Nanobody variants against the Tn916 excisionase

The surface covered by this nanobody combines a hydrophobic patch, formed by a phenylalanine and neighboring isoleucines, with an acidic helix and a short strand flanked by glycine-containing loops. It belongs to the excisionase of transposon Tn916, from Negativicutes. All structures and binding effects described here were predicted by computer, not measured.

Target sequence: MKEQSQKLPLNQRFTLTLKEASQYFHIGEKKLRKMAAEDPGAGFLIHNGRKVLIIREEFEQFLRQTSCI

Starting nanobody: ELQLVESGGGLVQAGGSLTVSCAASGRTISDFTMGWSRQAPGKERELVAGYSRRGYTNYADSVKGRFTISRDNAKNTLYLQMNSLKPEDTAMYYCAAYGARSGKYYGGTFDGYWGQGTQVTVSG

Here is the predicted structure of the unmutated complex.
Amino acid sequence: MKEQSQKLPLNQRFTLTLKEASQYFHIGEKKLRKMAAEDPGAGFLIHNGRKVLIIREEFEQFLRQTSCI
Amino acid sequence: ELQLVESGGGLVQAGGSLTVSCAASGRTISDFTMGWSRQAPGKERELVAGYSRRGYTNYADSVKGRFTISRDNAKNTLYLQMNSLKPEDTAMYYCAAYGARSGKYYGGTFDGYWGQGTQVTVSG
């Protein structure tokens, strides 16, 4: 289990920080933070301690099902 | 509705091993991103391990190399194998499912579907 010392490509990560999700999905970090604040129980979010993370695969599915953002 | 029931917790000595299980019913477990989180008294609930729909896994730094998450679709069950246990691993361990509740609250908190939890206590 040596992969934590190396960064995985964003498309292979389980979770993304808001900054990483901003880069991967081309959505402003401020907008992502607003989305997380407006719906803290959204199914693409994981709360790890006080941090909120984006579940990459779930957010991909969310965006495909959502016709406007 | 999806229901999650954790089991397999108990008292174990430091350095020991334990497997906890999360039996799912009502829905197929592979339709969800799954995870194990834990909460010790006085601490925030923390993600320990995750298992995505497509099989990507993730581990908290504190458990890497010691814990293994796995999913058995035939038994509709998620597992967490815990080896080389330490007193700081003592916590209530919760199984969670994500994705099914896009844009909504469930069960009164921010997180996905949760089981009741199973207590793991590491002595020594």
């Amino acid at each position: 289990m040596k992969e934590q010392s190396q960064k995985l490509p964003l498309n292979q990560r389980f979770t993304l920080t808001l900054k990483e999700a901003s880069q991967y999905f081309h959505i402003g970090e401020k907008k992502l933070r607003k989305m997380a604040a407006e719906d803290p129980g959204a199914g693409f979010l994981i709360h790890n301690g006080r941090k909120v993370l984006i579940i990459r695969e779930e957010f991909e599915q969310f965006l495909r099902q959502t016709s406007c953002i | 509705e999806l229901q999650l029931v954790e089991s397999g917790g108990g008292l174990v000595q430091a350095g020991g091993s334990l497997t906890v299980s999360c039996a799912a019913s009502g829905r197929t477990i592979s339709d969800f991103t799954m995870g194990w989180s834990r909460q010790a008294p006085g601490k925030e609930r923390e993600l320990v391990a995750g298992y995505s729909r497509r099989g990507y896994t993730n581990y908290a730094d504190s458990v890497k190399g010691r814990f293994t998450i796995s999913r058995d679709n035939a038994k509709n069950t998620l597992y967490l194998q815990m080896n080389s246990l330490k007193p700081e691993d003592t916590a209530m361990y919760y199984c969670a499912a994500y994705g099914a509740r896009s844009g909504k609250y469930y069960g009164g908190t921010f997180d996905g579907y949760w089981g009741q939890g199973t207590q793991v206590t590491v002595s020594g």

Numbering runs sequentially along each chain, without an antibody scheme. Initially, binder T33 (CDR1) and S52 and N58 (CDR2) gathered around target F14, while binder Y98 (CDR3) covered target I46 and I55. Binder R53 and R54 faced the acidic helix, and framework residues met the target between I46 and R50. Each mutant was compared with the parent sequence, the best design up to that point, and all changes were in the binder.

1. Y56→R/K104→L replaced a CDR2 tyrosine that rested on target Q12 and a CDR3 lysine that grazed target D39. The predicted effect was negative, and the parent sequence was kept. The mutant had no reliable modelled pose. An arginine may have been unwelcome near target R56, but the two changes were not separated.

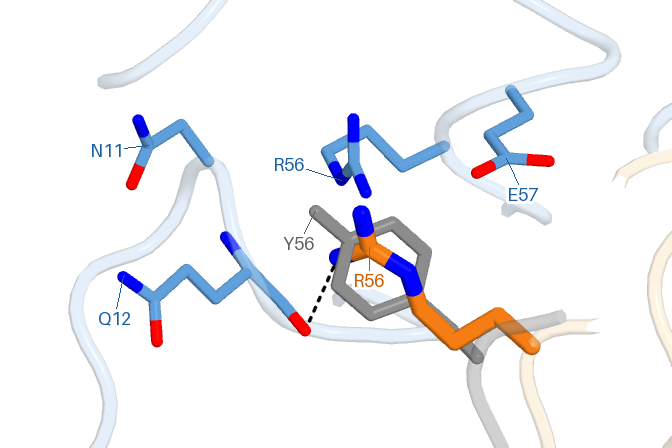
Y56→R near target N11, Q12, R56 and E57, with the old side chain gray, the new one orange and target residues blue. Throughout, dashed lines are the polar contacts of just the one model drawn; some don't hold up in repeat predictions, and the text doesn't count them.

2. Y56→L/Y105→I/D111→Q changed the same tyrosine beside target Q12, along with two CDR3 residues that lacked steady contacts. This mutant was predicted to boost binding greatly and became the parent sequence. Binder L56 now lay against target F14, although binder R53 lost its hydrogen bonds to target E57 and Q61. Better hydrophobic cover for F14 is a plausible reason, though the CDR3 changes may have contributed indirectly.

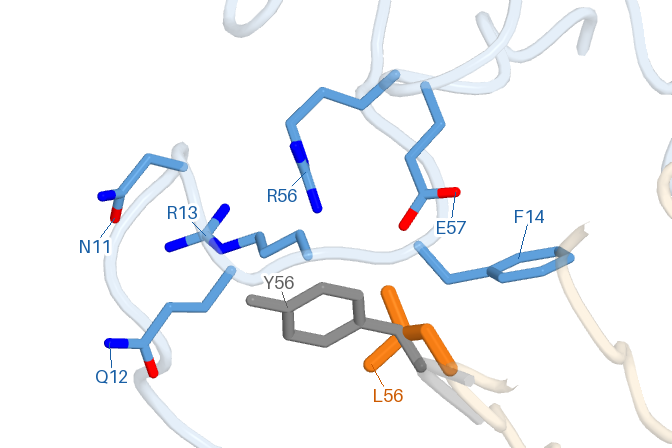
Y56→L with target Q12, R13, F14 and their neighbors.

3. In S52→Y/G99→N/F110→S, the original serine touched target F14 and hydrogen-bonded to E57. In CDR3, the glycine made a backbone hydrogen bond with target G43, and the phenylalanine brushed target P40 and G41. The mutant scored far below the parent sequence and could not be placed with confidence. A tyrosine may be too large for the space between target F14 and E57.

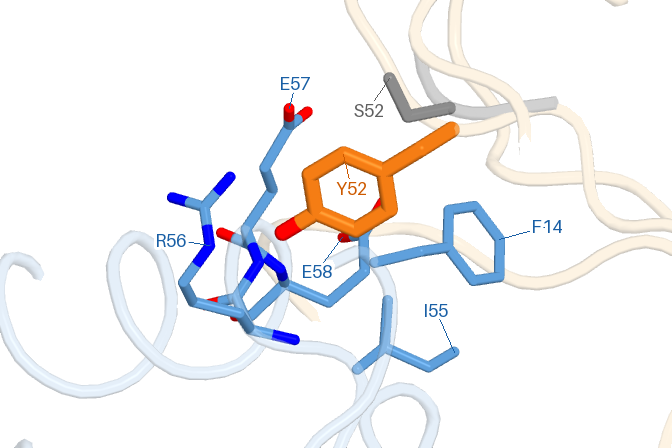
S52→Y, overlaid on the parent pose, among target F14, I55, E57 and E58.

4. Y51→F/R53→S altered two CDR2 residues, a tyrosine in faint contact with target F14 and an arginine salt-bridged to target E58. The pair was predicted to be very damaging, and no dependable pose emerged. Serine cannot form that salt bridge, but the missing tyrosine hydroxyl could also have mattered, perhaps to the shape of the loop.

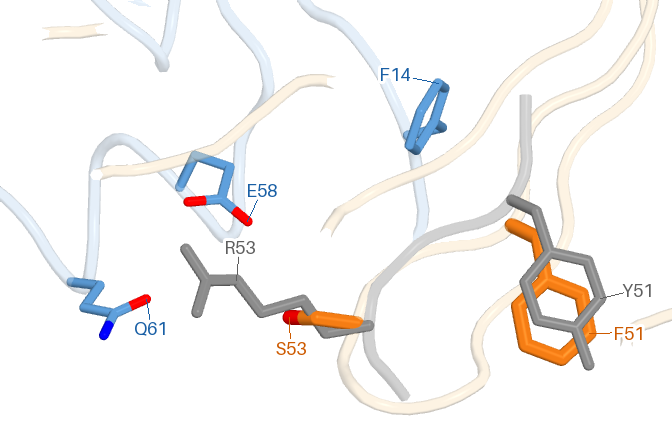
Y51→F/R53→S beside target F14, E58 and Q61.

5. R53→G/G99→K removed the arginine paired with target E58 and the glycine bonded to target G43. The changes were predicted to be tolerated, with no real gain, so the parent sequence stayed. Binder G53 only skimmed target E57, but K99 hydrogen-bonded to target Q61, and binder R54 gained a salt bridge with target E60. These contacts may have offset the losses, and in this setting binder R53 was dispensable.

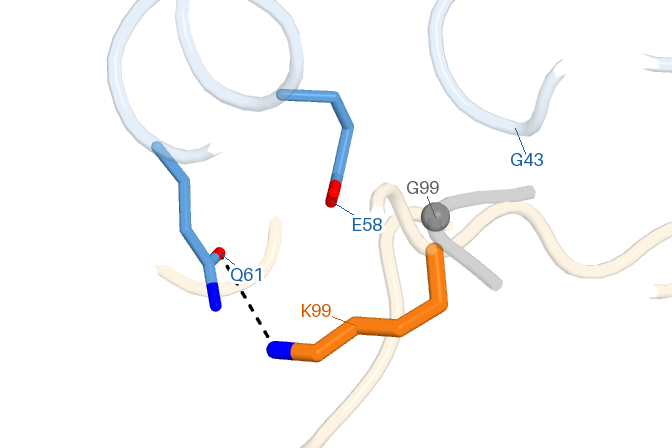
G99→K with target G43, E58 and Q61.

6. Y98→F/F110→W exchanged two CDR3 aromatics, the first seated on target I46 and I55, the second at the edge of target P40 and G41. The predicted effect was strongly negative. F98 still covered both isoleucines and W110 grazed target H47, but the pose shifted. Binder T33 left target I55, and framework R45 and L47 lost, respectively, a backbone bond to target G49 and packing on target N48. Either the lost hydroxyl or the larger ring could have displaced the binder.

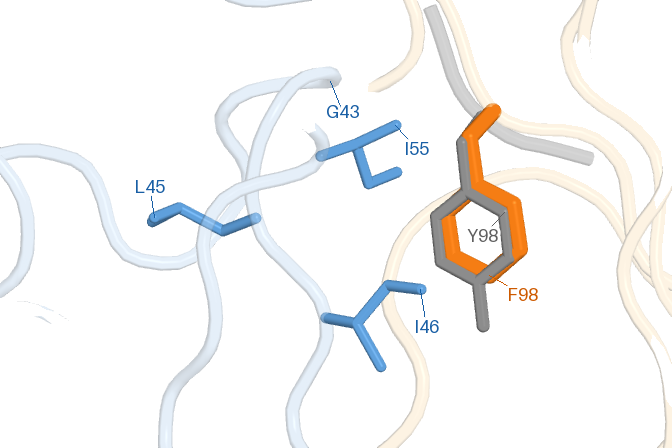
Y98→F against target G43, L45, I46 and I55.

7. T33→N/F110→S replaced the threonine that packed against target F14, I55 and E58 and hydrogen-bonded to E58, plus the phenylalanine near target P40 and G41. It was predicted to diminish binding sharply. N33 kept the F14 contact and the hydrogen bond but no longer packed on I55 or E58. Binder L56 also left target F14, and binder S52 lost its bond to target E57. Asparagine lacks the methyl group of threonine and may fit this partly hydrophobic site poorly, although F110→S could share the blame.

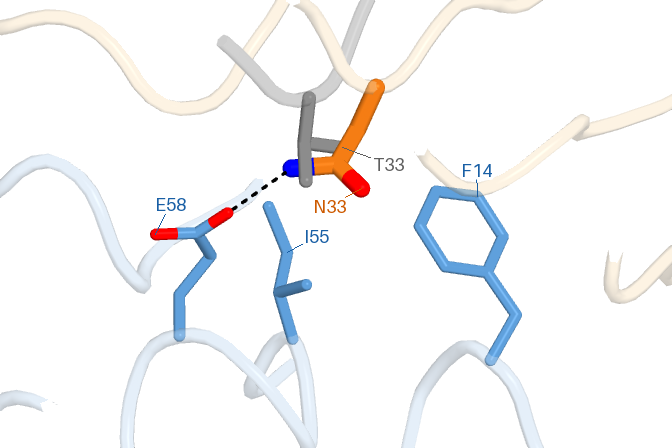
T33→N with target F14, I55 and E58.

8. T33→Y/L56→I/F110→L changed two residues lying on target F14, the threonine also meeting I55 and E58, together with the peripheral phenylalanine. This combination was predicted to be very harmful and gave no trustworthy pose. Crowding by a large ring at position 33 is a reasonable guess, but no change was tested alone.

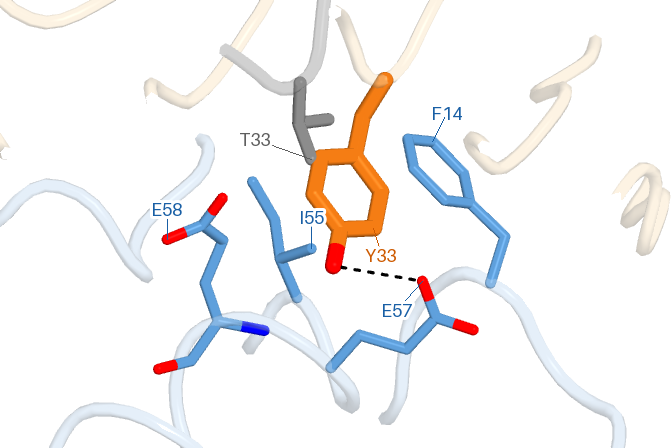
T33→Y among target F14, I55, E57 and E58.

9. F32→Y/G99→L involved a CDR1 phenylalanine that lightly touched target E58 and the glycine bonded to target G43. The mutant scored above the parent sequence and replaced it. Y32 had no steady contact, and L99 only brushed target G43 and E58. However, binder R53 regained its hydrogen bond to target Q61, and binder A100 settled on target F44. The benefit may therefore have come from an adjustment of the loops.

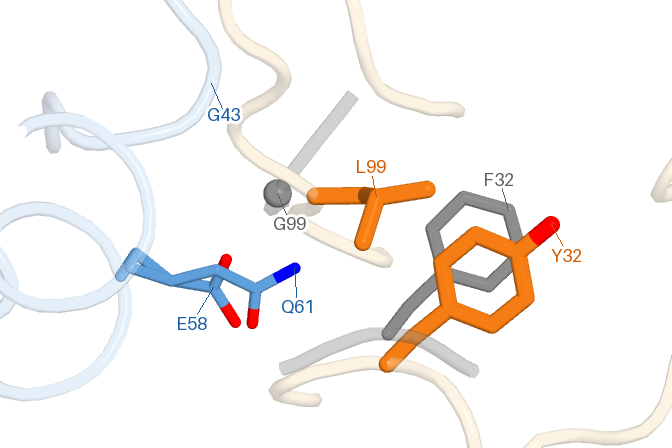
F32→Y/G99→L near target G43, E58 and Q61.

10. G50→S/L99→D changed a CDR2 glycine at the margin of target F14 and the leucine beside target G43 and E58. The predicted effect was negative and large, with no convincing pose. Repulsion between aspartate and target E58 is a plausible cause, since glycine, lysine and leucine had all been accommodated at position 99. A side chain at position 50 might also have crowded target F14.

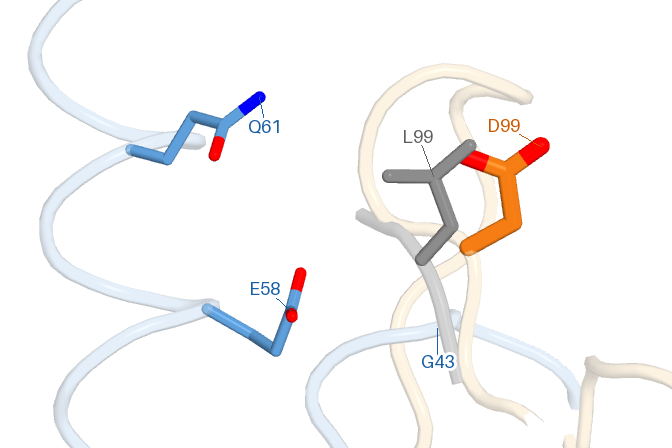
L99→D, overlaid on the parent pose, with target G43, E58 and Q61.

11. In R54→N/Y98→I, the CDR2 arginine had lain against target E57, close to the like charges of target R56 and R64, and the tyrosine had covered target I46 and I55. The mutant scored far below the parent sequence, and its placement was uncertain. Any relief of repulsion was apparently outweighed, perhaps because a short, branched isoleucine cannot span the patch as a ring does.

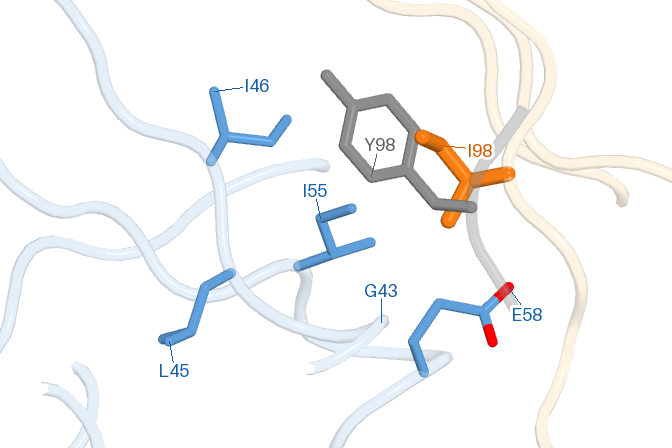
Y98→I beside target G43, L45, I46, I55 and E58.

12. L99→G/I105→Y returned two CDR3 positions to their starting residues. The leucine had grazed target G43 and E58, and the isoleucine had come to rest on target D39. The pair was predicted to be advantageous and was carried forward. In a shifted pose, both G99 and Y105 made backbone hydrogen bonds with target G43. Y105 also packed among target G43, F44, E58, Q61, F62 and Q65 and hydrogen-bonded to E58, while binder Y106 reached target M35 and E38. The contacts gained in mutant 9 were lost. Tyrosine seems suited to this mixed aromatic and polar site, but it had no steady contact in the starting design, so its role probably depended on the rest of the sequence.

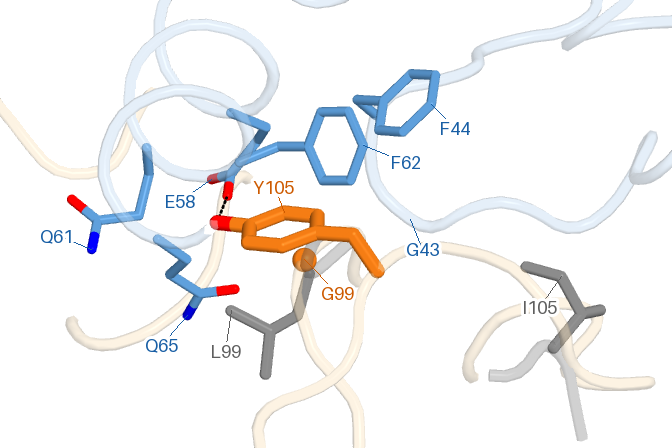
L99→G/I105→Y, with the unmutated binder overlaid on the mutant pose, among target G43, F44, E58, Q61, F62 and Q65.

13. Y32→R/S52→L replaced a tyrosine in slight contact with target E58 and the serine that touched target F14 and bonded to E57. It was predicted to be highly damaging, and no reliable complex was obtained. Like the tyrosine in mutant 3, leucine adds bulk at position 52, and it offers no hydroxyl. This suggests a need for a small polar residue, although R32 may have contributed.

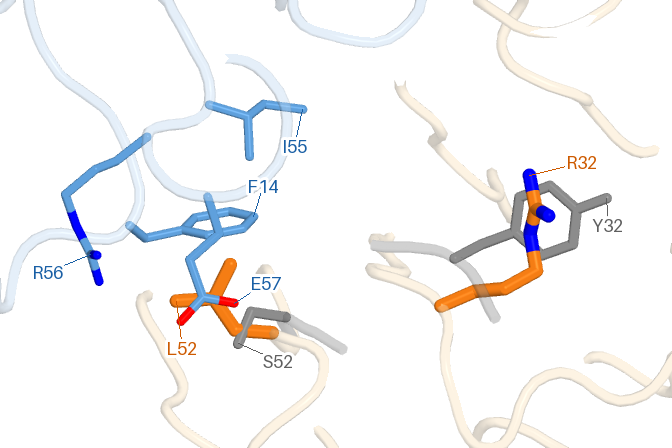
Y32→R/S52→L with target F14, I55, R56 and E57.

14. S52→V/Y105→A/F110→P changed that serine again, along with the tyrosine lodged against target F44 and F62 and the phenylalanine now skimming target G41 and A42. The changes were predicted to diminish binding greatly and left the pose unresolved. Alanine presumably gave up most of the packing at position 105, while valine removed a hydroxyl and proline may have distorted CDR3.

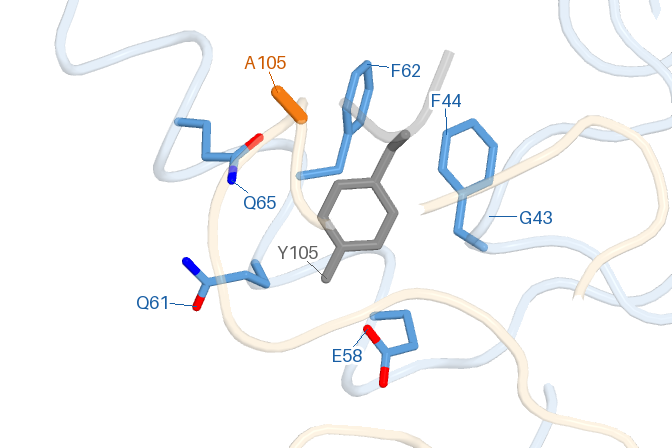
Y105→A, overlaid on the parent pose, with target G43, F44, E58, Q61, F62 and Q65.

15. T33→N/R54→S altered the threonine set against target F14, I55 and E58 and the arginine lying on target E57. The mutant scored far below the parent sequence. N33 retained contacts with all three of its neighbors and S54 hydrogen-bonded to target E57, yet the pose moved. Binder S52 lost its bond to target E57, and binder Y105 its bonds to target G43 and E58. As in mutant 7, asparagine may have disturbed the surrounding network, though again it did not come alone.

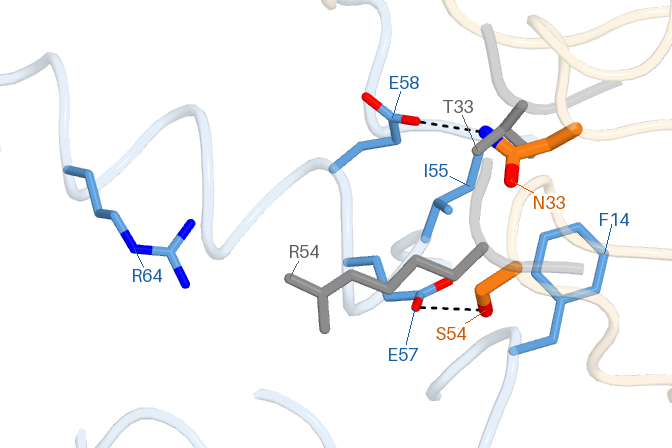
T33→N/R54→S among target F14, I55, E57, E58 and R64.

16. R53→N/N58→F replaced the arginine salt-bridged to target E58 and the CDR2 asparagine resting on target F14. The predicted effect was strongly negative. F58 still touched target F14, but N53 only brushed the acidic helix, and binder Y106 lost its hydrogen bond to target E38. The salt bridge may have been missed because nothing compensated for it as in mutant 5, or the larger residue at position 58 may have fitted poorly.

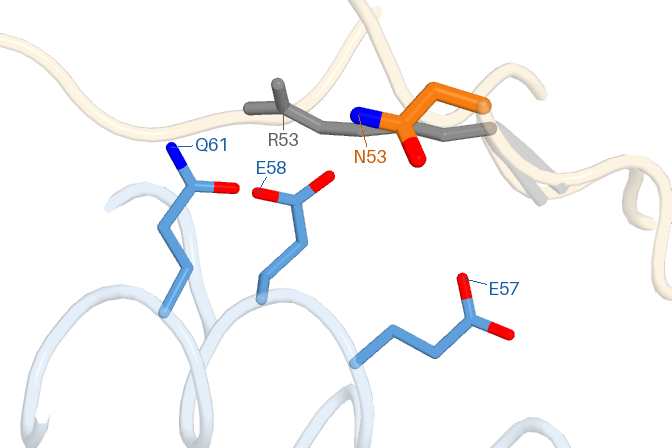
R53→N facing target E57, E58 and Q61.

The best design was mutant 12, which scored far above the starting nanobody and had a confidently modelled interface. It differed from the start by F32→Y/Y56→L/D111→Q.

Final sequence: ELQLVESGGGLVQAGGSLTVSCAASGRTISDYTMGWSRQAPGKERELVAGYSRRGLTNYADSVKGRFTISRDNAKNTLYLQMNSLKPEDTAMYYCAAYGARSGKYYGGTFQGYWGQGTQVTVSG

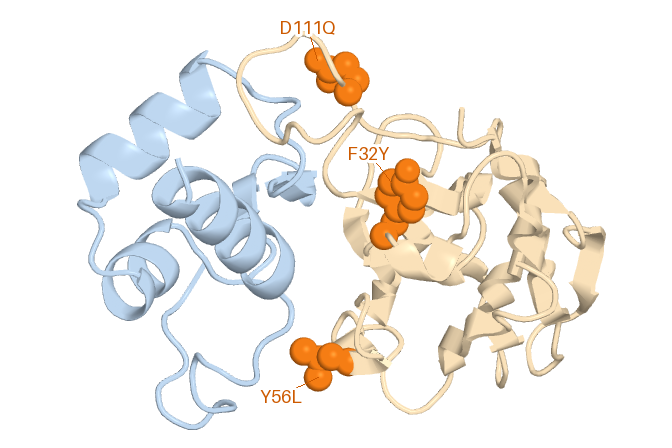
The final complex, with the target pale blue, the binder pale orange and side chains that differ from the start as orange spheres.

The predictions favored a binder that surrounds target F14 with compact side chains: threonine at 33 and serine at 52, which also hydrogen-bond to the acidic helix, together with leucine at 56 and asparagine at 58. In CDR3 they favored tyrosines, with Y98 on target I46 and I55, and Y105 and Y106 around target F44 and F62. Backbone hydrogen bonds from binder G99 to target G43, from binder G107 and G108 to target D39, and from the framework to target N48 and G49 supported this arrangement. Arginine at 53 complemented target E58, although it was not always required.

Because changes came in combinations, the warnings about single positions remain inferences. The predictions disfavored bulk at 33 or 52, asparagine at 33, an acid at 99, replacement of Y98, and truncation of Y105 once it was engaged. Every mutant that changed binder F110 also scored far below its parent, which the slight contacts of that residue do not explain.